The starting design is an antibody Fv modelled against a Cyanophyceae antitoxin of the HicB family, part of a type II toxin-antitoxin system.

Starting design: VH: QVQLQQSGAEVKKPGESLKISCKGSGYSFADSIIGWVRQMPGKGLEWMGIINPRNSFTRYSPSFQGQVTISADKSISTAYMQWSSLKASDTAMYYCARLQRLEVTFDYYGRGYAFDIWGQGTMVTVSS VL: DIQMTQSPSTLSASVGDRVTITCRASQSIYLALAWYQQKPGKAPKLLIYQASTLYSGVPSRFSGSESGTEFTLTISSLQPDDFATYYCQQLRRTPYTFGQGTKLEIK

Target: MLNYKGYTGQLNIDIEAGLIFGRVLGIRDVVTFKGDTVVEAKQAFQDSVDDYLEFCQELGQEPD

Computed backbone of the complex, before any changes:
């Protein structure tokens, strides 16, 4: 489980595809991330959270 | 059934005011952003702006800032576009559409937003 | 502002053809791109969002792809119902600009 700015990221491994993927928990909408390594997946999780928060700010939406 | 129903076609003269409407039904109106799109006769689609009906937050395209007023009344599930003084160049079809976050499973950047439901359009004709 | 350059402006094709339509963004929009179909006198309909995800109920002959700032809509085997005008739209940052449109006509 990853944590960033109060959000939790659930990680899964797809060995066949050689990918690490996941979903940001606790958001009504679907926010996902992926990476080829753990380091990349962690960065993608943080980028996904930041993108979600920026989008909410741009449209005057309260984030979950 | 999710719908956006727009007010009927308008024929106006330059200098007149106009307020057109977009009523949502079949979903929680205050939970989704409403966008407005202009299409001039024979031309493409132009994004005009959006409103968050929950708090009346608006954002306009720079091309339309100060040209129109976007508003909403969430108690009757309705968004509006208003001109204080119409010009002949305002002749166009005007669409409202719902901005919706759609499901995306494995996306690095996590944003699956699009305008999924559109109103039928309001034709506005401004001529002498 | 992010500009979307769509090409071609008009495309003539026959039923059964494979067609492609391209949009190029003036800067990175990641995957924040939607494709719409519009028939004369009708509102646009959503086809694809997130560059490549089919919207519910859209036939599988439609597909989307991306490479950097280039985005492609492909119809693998053109049907009579597909003759329409197609628009891309970026949703990365406001203003959420559209491409100029591509009119797909019967040959």
């Amino acid at each position: 489980m990853l944590n960033y700015k109060g959000y939790t990221g659930q990680l899964n491994i797809d060995i066949e595809a050689g990918l690490i993927f996941g979903r940001v928990l606790g958001i009504r909408d679907v926010v996902t991330f992926k990476g080829d390594t753990v380091v990349e997946a962690k960065q993608a999780f943080q980028d996904s959270v930041d993108d979600y928060l920026e989008f909410c700010q741009e449209l005057g939406q309260e984030p979950d | 059934q999710v719908q956006l129903q727009q007010s009927g076609a308008e024929v106006k003269k330059p200098g007149e005011s106009l307020k057109i409407s977009c009523k949502g039904s079949g979903y929680s109106f205050a939970d989704s952003i409403i966008g407005w799109v202009r299409q001039m006769p024979g031309k493409g689609l132009e994004w005009m702006g959006i409103i968050n009906p929950r708090n009346s937050f608006t954002r306009y395209s720079p091309s339309f800032q100060g040209q129109v007023t976007i508003s909403a009344d969430k108690s009757i599930s309705t968004a509006y576009m208003q001109w204080s003084s119409l010009k002949a160049s305002d002749t166009a079809m005007y669409y409202c559409a719902r901005l919706q976050r759609l499901e995306v499973t494995f996306d690095y950047y996590g944003r699956g937003y699009a305008f999924d439901i559109w109103g039928q359009g309001t034709m506005v004709t401004v001529s002498s | 502002d992010i500009q979307m350059t769509q090409s071609p402006s008009t495309l003539s094709a026959s039923v059964g053809d494979r067609v492609t339509i391209t949009c190029r963004a003036s800067q990175s929009i990641y995957l924040a791109l939607a494709w719409y179909q519009q028939k004369p006198g009708k509102a646009p309909k959503l086809l694809i969002y997130q560059a490549s995800t089919l919207y519910s109920g859209v036939p599988s002959r439609f597909s989307g792809s991306e490479s950097g700032t280039e985005f492609t809509l492909t119809i693998s085997s053109l049907q009579p119902d597909d003759f329409a005008t197609y628009y891309c739209q970026q949703l990365r940052r406001t203003p959420y600009t559209f491409g100029q449109g591509t009119k797909l006509e019967i040959k």

All structures and binding effects here are computed, not measured. Numbering runs sequentially along each chain.

Heavy-chain I33, I50, F57 and L99 and light-chain Y96 cluster around target L59. Heavy-chain R111 and light-chain R92 and R93 form salt bridges to D51 and E54 on the same target helix. The long CDR-H3 loop reaches the target's strands at F21 and T32.

## Step 1: Two heavy-chain loops

The swaps are heavy-chain I50L, N55Q, F106W and G110K. The old residues respectively meet target L59, hydrogen-bond to G60's backbone, rest on F21 and graze V30 to T32. When they are replaced, the predicted complex is weaker. No reliable pose emerges to show why, and the starting design stays.

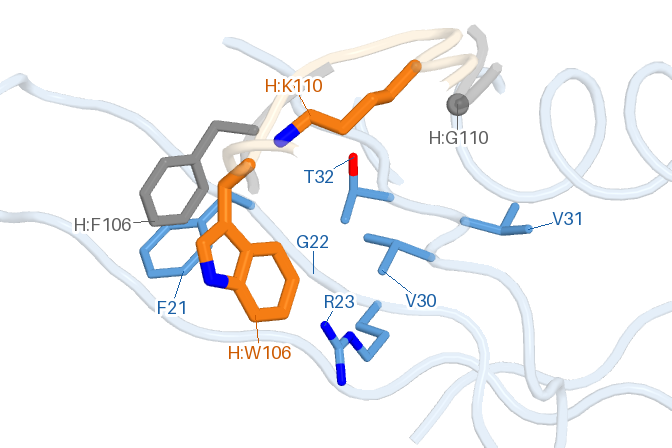
Heavy-chain F106W and G110K near target F21 and T32, with old side chains gray, new ones orange and target residues blue. These views use one predicted model apiece and draw its polar contacts as dashes; the discussion ignores those that don't recur across predictions.

## Step 2: Beside target V30

Heavy-chain V104L and G110E replace residues that skim target V30. The modelled interface is plausibly as stable as before. L104 still skims V30, while E110 grazes target D51. Nearby loop residues gain packing without evident benefit, and neither swap is kept.

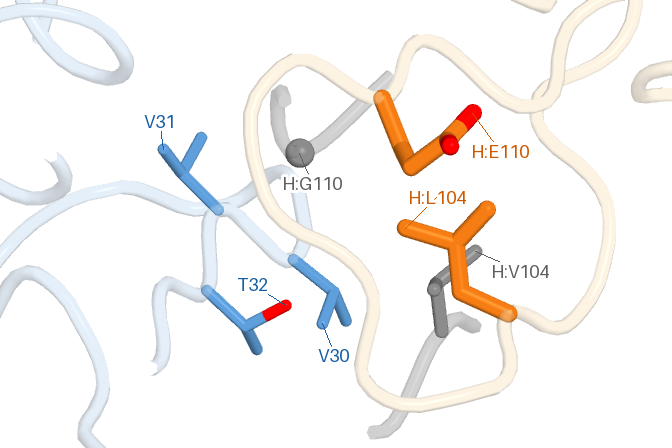
Heavy-chain V104L and G110E near target V30, V31 and T32.

## Step 3: Both third loops

Heavy-chain L99N, R101S and T105V join light-chain Y96P. L99 and Y96 contact target L59, R101 pairs with target D29, and T105 has no regular partner. Predicted binding moves downward. The pose is uncertain, though thinning the hydrophobic cover over L59 may contribute.

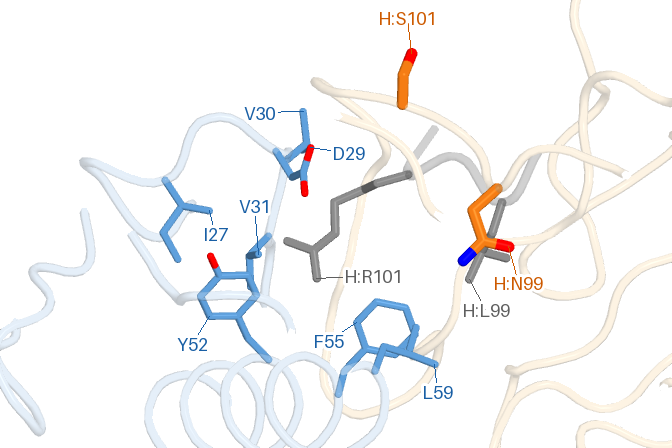
Heavy-chain R101S and L99N, overlaid on the earlier pose, near target D29, F55 and L59.

## Step 4: Two aromatic positions

Consider heavy-chain F106Y and light-chain Y96R, where the old rings touch target F21 and L59 respectively. Predicted affinity is lowered. There is no dependable pose, but a charged arginine is probably a poor neighbour for leucine.

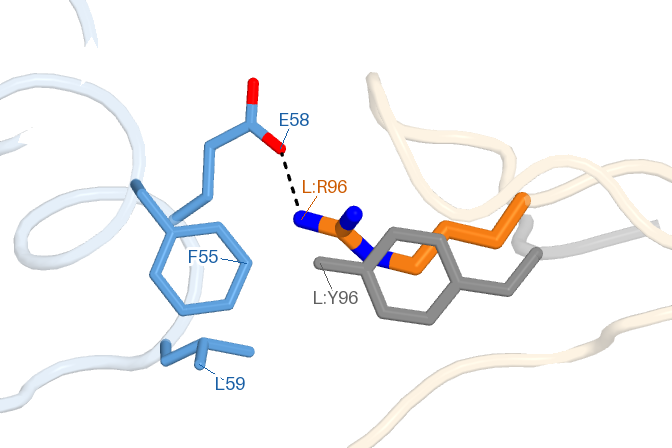
Light-chain Y96R near target F55, E58 and L59.

## Step 5: Smaller side chains

Heavy-chain R101Q, T105S and Y109S accompany light-chain T94A. R101 pairs with target D29, T94 grips target E58, and the others lack steady contacts. The predicted consequence is a gain in binding, making this the best design so far.

Q101 and S109 hydrogen-bond to the target backbone at V30 and K34, and heavy-chain G110 now bonds to target T32. A94 retains the backbone bond to E58. A closer fit along the strands may outweigh the lost salt bridge, though no single swap can take the credit.

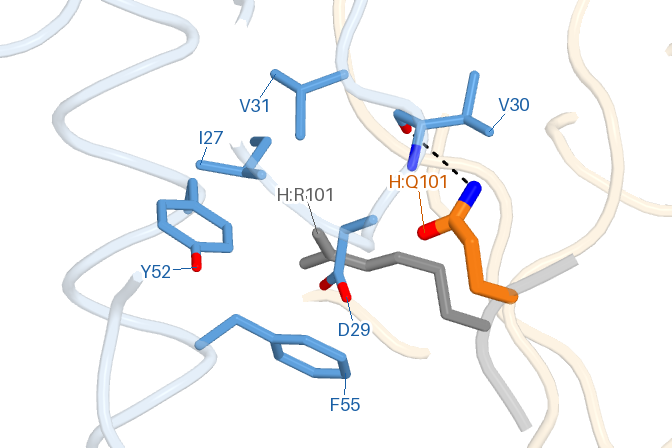
Heavy-chain R101Q near target D29 and V30.

## Step 6: An isomer and a hydroxyl

Heavy-chain I50L and F106Y alter residues lying against target L59 and F21. Predicted affinity is roughly maintained. L50 only brushes the helix and Y106 has no steady partner, so the old contacts seem dispensable in this design. Neither swap is kept.

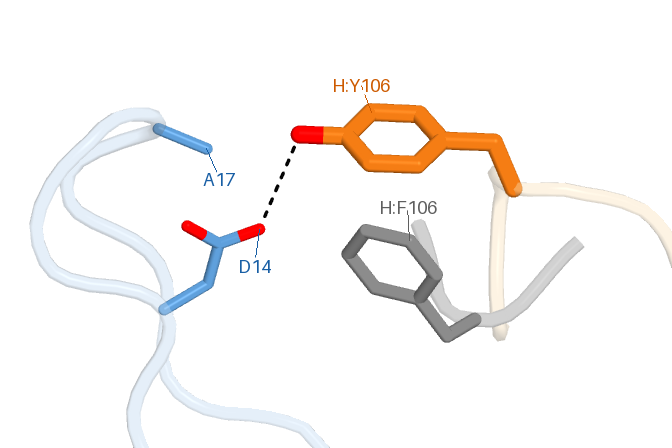
Heavy-chain F106Y near target D14 and A17, with the old binder overlaid on the new pose.

## Step 7: Positions 107 and 96

Heavy-chain D107Y replaces a residue grazing target L19 and K34. Light-chain Y96F alters a ring that now touches target F55 and hydrogen-bonds to E58. With both, the predicted complex is tighter, and they carry forward.

Y107 hydrogen-bonds to target D14 and packs against it and L19, while F96 contacts target F55 and L59. Both plausibly cover more nonpolar surface. Heavy-chain R59 also gains a salt bridge to target E58.

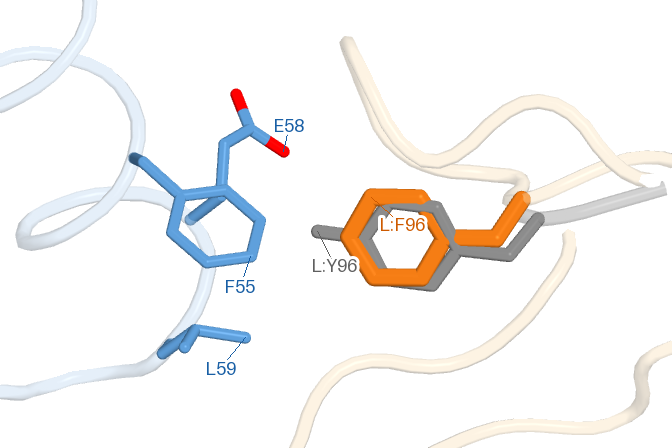
Light-chain Y96F near target F55, E58 and L59.

## Step 8: Across the interface

Heavy-chain I33L, F106P and Y113R join light-chain A94S. On the target, I33 touches L59, F106 spans F21, R23, V30 and T32, Y113 links D29 and F55, and A94 bonds to E58. The modelled interface is plausibly far less stable.

P106 keeps only F21 and R113 only F55, whereas L33 and S94 preserve their contacts. The two lost rings are the likeliest cause.

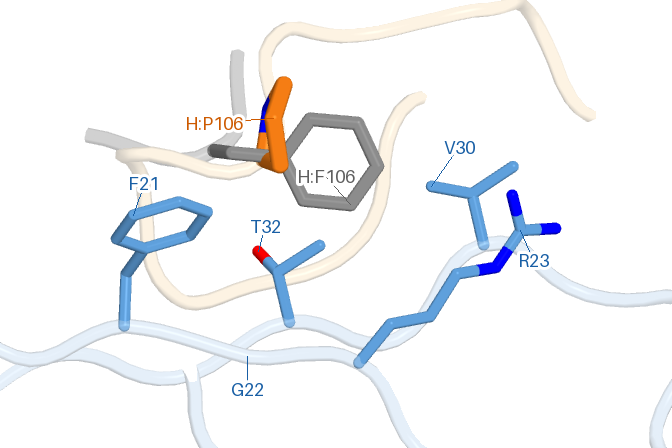
Heavy-chain F106P near target F21, R23, V30 and T32.

## Step 9: Large rings

Heavy-chain F106Y and S109W join light-chain Q50Y and R92Y. On the target, F106 covers the F21 patch, S109 bonds to K34, Q50 grazes T32, and R92 pairs with D51 and E54. Predicted binding moves sharply downward.

W109 packs broadly between target F33 and the helix, but Y106 keeps only F21, Y50 finds no partner, and Y92 forms no salt bridges. The added packing apparently cannot repay these losses.

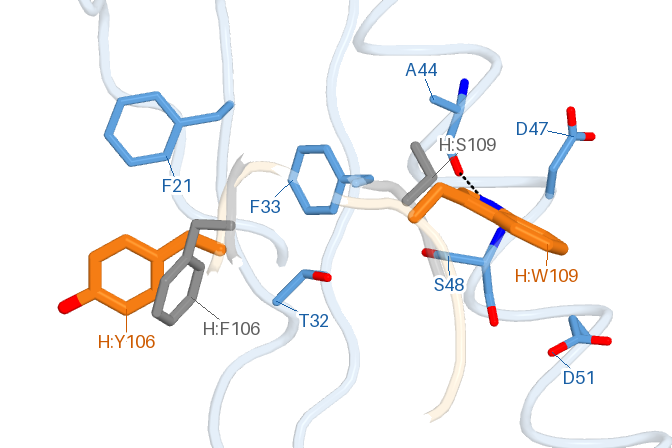
Heavy-chain F106Y and S109W near target F21, F33 and S48.

## Step 10: Four aromatic positions

Consider heavy-chain F57N and Y107I with light-chain Y30F and F96N. F57 and F96 flank target L59, Y107 bonds to target D14, and Y30 bonds to target A44 and S48. Predicted affinity is greatly lowered. No trustworthy pose results, but losing both hydroxyls and the rings around L59 could explain it.

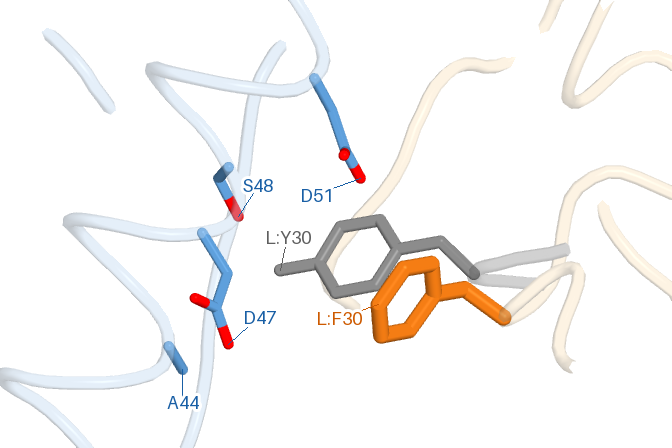
Light-chain Y30F near target A44, D47, S48 and D51.

## Step 11: Along the helix

Heavy-chain F57I replaces a ring on target L59 and G60, and light-chain R92G replaces the partner of target D51 and E54. The predicted consequence is a large loss of binding. I57 keeps only G60, and glycine cannot pair with acids. Hydrogen bonds from CDR-H3 also disappear, suggesting the disturbance spreads.

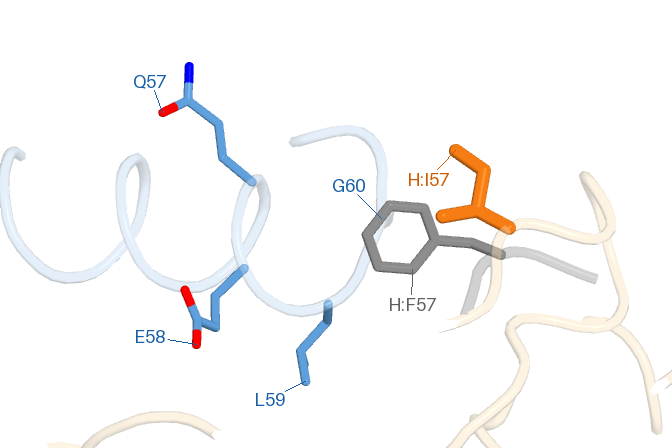
Heavy-chain F57I near target L59 and G60.

## Step 12: Facing the strands

The swaps are heavy-chain R54S, S105T, F106I and S109Y. R54 has no steady contact, while the others respectively graze target T32, cover the F21 patch and bond to K34. Predicted affinity is much worse.

I106 keeps only F21, Y109 trades K34 for target S48, and heavy-chain G110 loses its bonds to T32. As in step 9, bulk at 109 may unseat the loop.

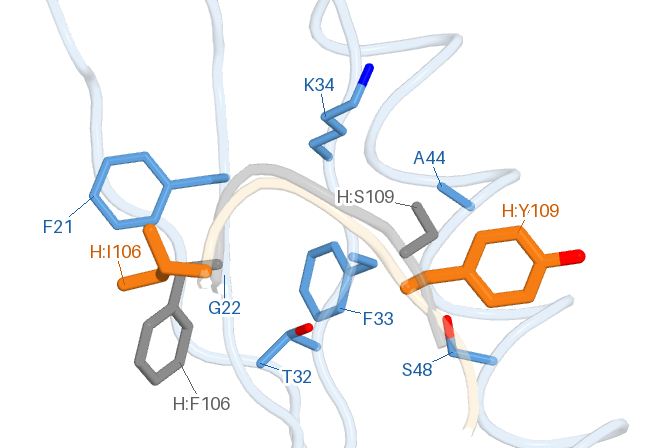
Heavy-chain F106I and S109Y near target F21, K34 and S48.

## Step 13: Aspartate at 107

Heavy-chain Y107D restores the original residue where tyrosine contacts target D14 and L19. When it is introduced, the predicted complex is weaker. D107 merely grazes target K34. This lone swap shows that the tyrosine contributes, probably through its packing and its hydrogen bond.

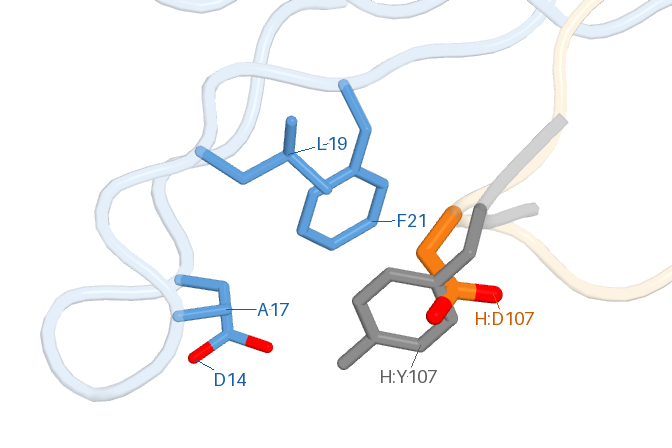
Heavy-chain Y107D near target D14, L19 and F21.

## Step 14: Isoleucine at 104

Heavy-chain V104I enlarges a residue resting on target V30. The modelled interface is plausibly less stable. I104 touches target V30 and T32, while heavy-chain F106 leaves V30. Crowding is possible, but the contacts offer no clear explanation.

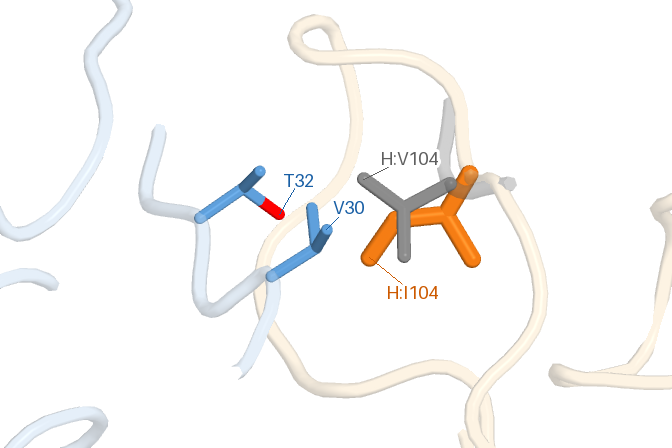
Heavy-chain V104I near target V30 and T32.

## Step 15: Rings and charges

Heavy-chain Y107H and Y113R join light-chain L91S and R93I. The tyrosines hydrogen-bond to target D14 and D29, L91 brushes target F55, and R93 pairs with target E54. Predicted binding moves steeply downward. With the pose unresolved, we can only suspect the combined loss of several anchors.

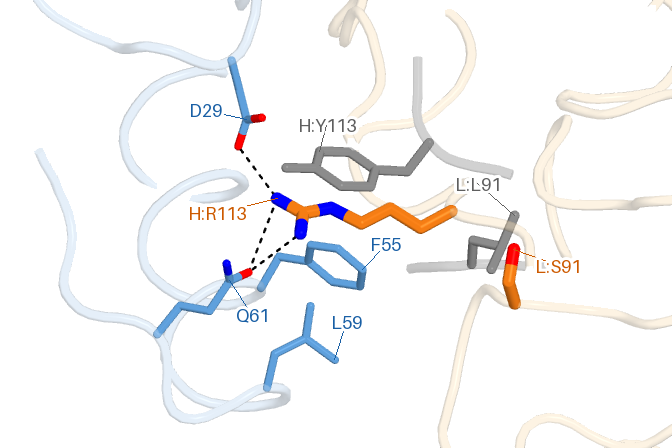
Heavy-chain Y113R and light-chain L91S near target D29, F55 and L59.

## Step 16: Lysine at 108

Consider heavy-chain Y108K, at a position whose backbone bonds to target T32. Relative to the best design so far, predicted affinity is raised, and the swap is kept.

The backbone bond persists, and heavy-chain Q101 gains packing against target D29. Positive charge may suit this acidic site, although K108 makes no salt bridge.

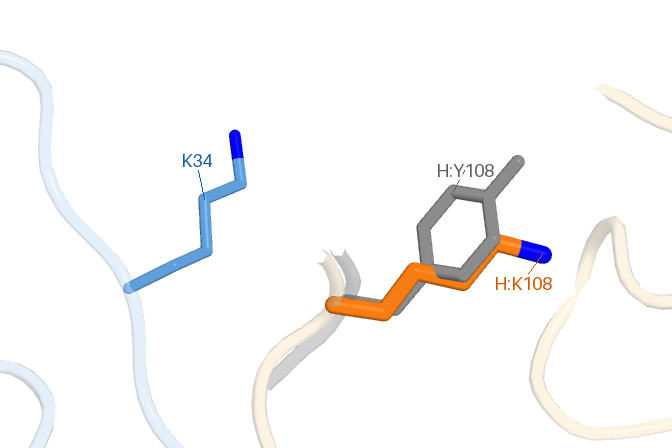
Heavy-chain Y108K near target K34.

## Step 17: Lysine at 113

Heavy-chain Y113K replaces the tyrosine that bonds to target D29 and lies against D29 and F55. The predicted consequence is a large loss of binding, with no reliable pose. Charge apparently cannot substitute for this ring and hydroxyl, which fits both earlier variants carrying arginine here.

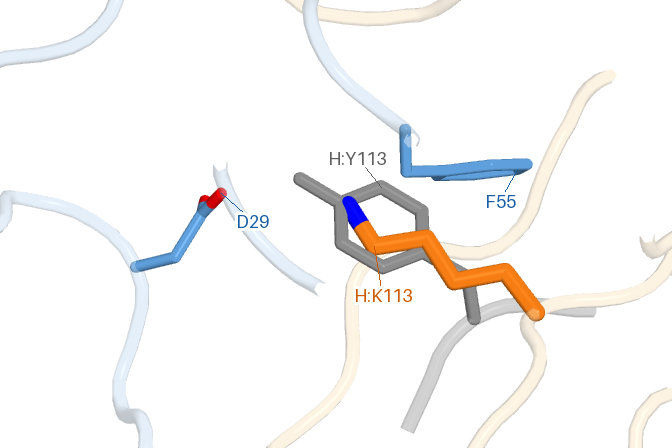
Heavy-chain Y113K near target D29 and F55.

## The resulting design

The overall best carries heavy-chain R101Q, T105S, D107Y, Y108K and Y109S with light-chain T94A and Y96F. It is predicted to bind far better than the start, through a confidently modelled interface.

Final design: VH: QVQLQQSGAEVKKPGESLKISCKGSGYSFADSIIGWVRQMPGKGLEWMGIINPRNSFTRYSPSFQGQVTISADKSISTAYMQWSSLKASDTAMYYCARLQQLEVSFYKSGRGYAFDIWGQGTMVTVSS VL: DIQMTQSPSTLSASVGDRVTITCRASQSIYLALAWYQQKPGKAPKLLIYQASTLYSGVPSRFSGSESGTEFTLTISSLQPDDFATYYCQQLRRAPFTFGQGTKLEIK

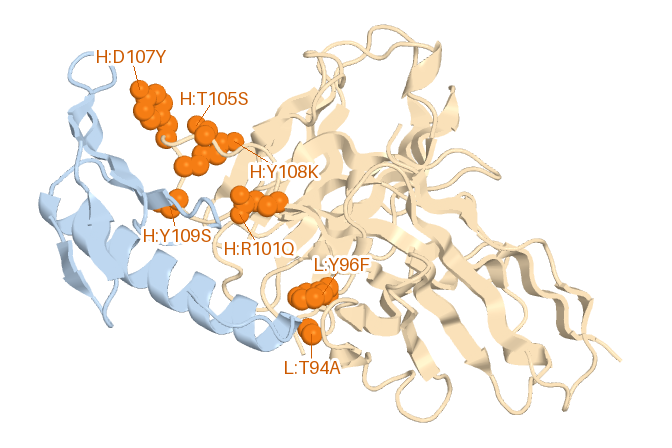
The whole final complex, with the target pale blue, the binder pale orange and changed side chains as orange spheres.

On the target's helix, the predictions favor hydrophobic cover for L59 and F55, supplied by heavy-chain I33, I50, F57 and L99 and light-chain F96. The target's acidic D51, E54 and E58 suit arginines, at heavy-chain 59 and 111 and light-chain 92 and 93. Light-chain Y30 adds hydrogen bonds to target A44 and S48.

Along the strands, they favor hydrogen bonds involving backbone, made by heavy-chain Q101, K108, a small S109 and G110, with heavy-chain F106 over target F21.

Single swaps give the clearest advice, all for the heavy chain: keep tyrosine at 107 and 113, prefer lysine to tyrosine at 108, and avoid isoleucine at 104. Grouped swaps argue more tentatively against bulk at heavy-chain 109, removing the ring at heavy-chain 106, polar replacements around target L59, and giving up the arginines that face the helix.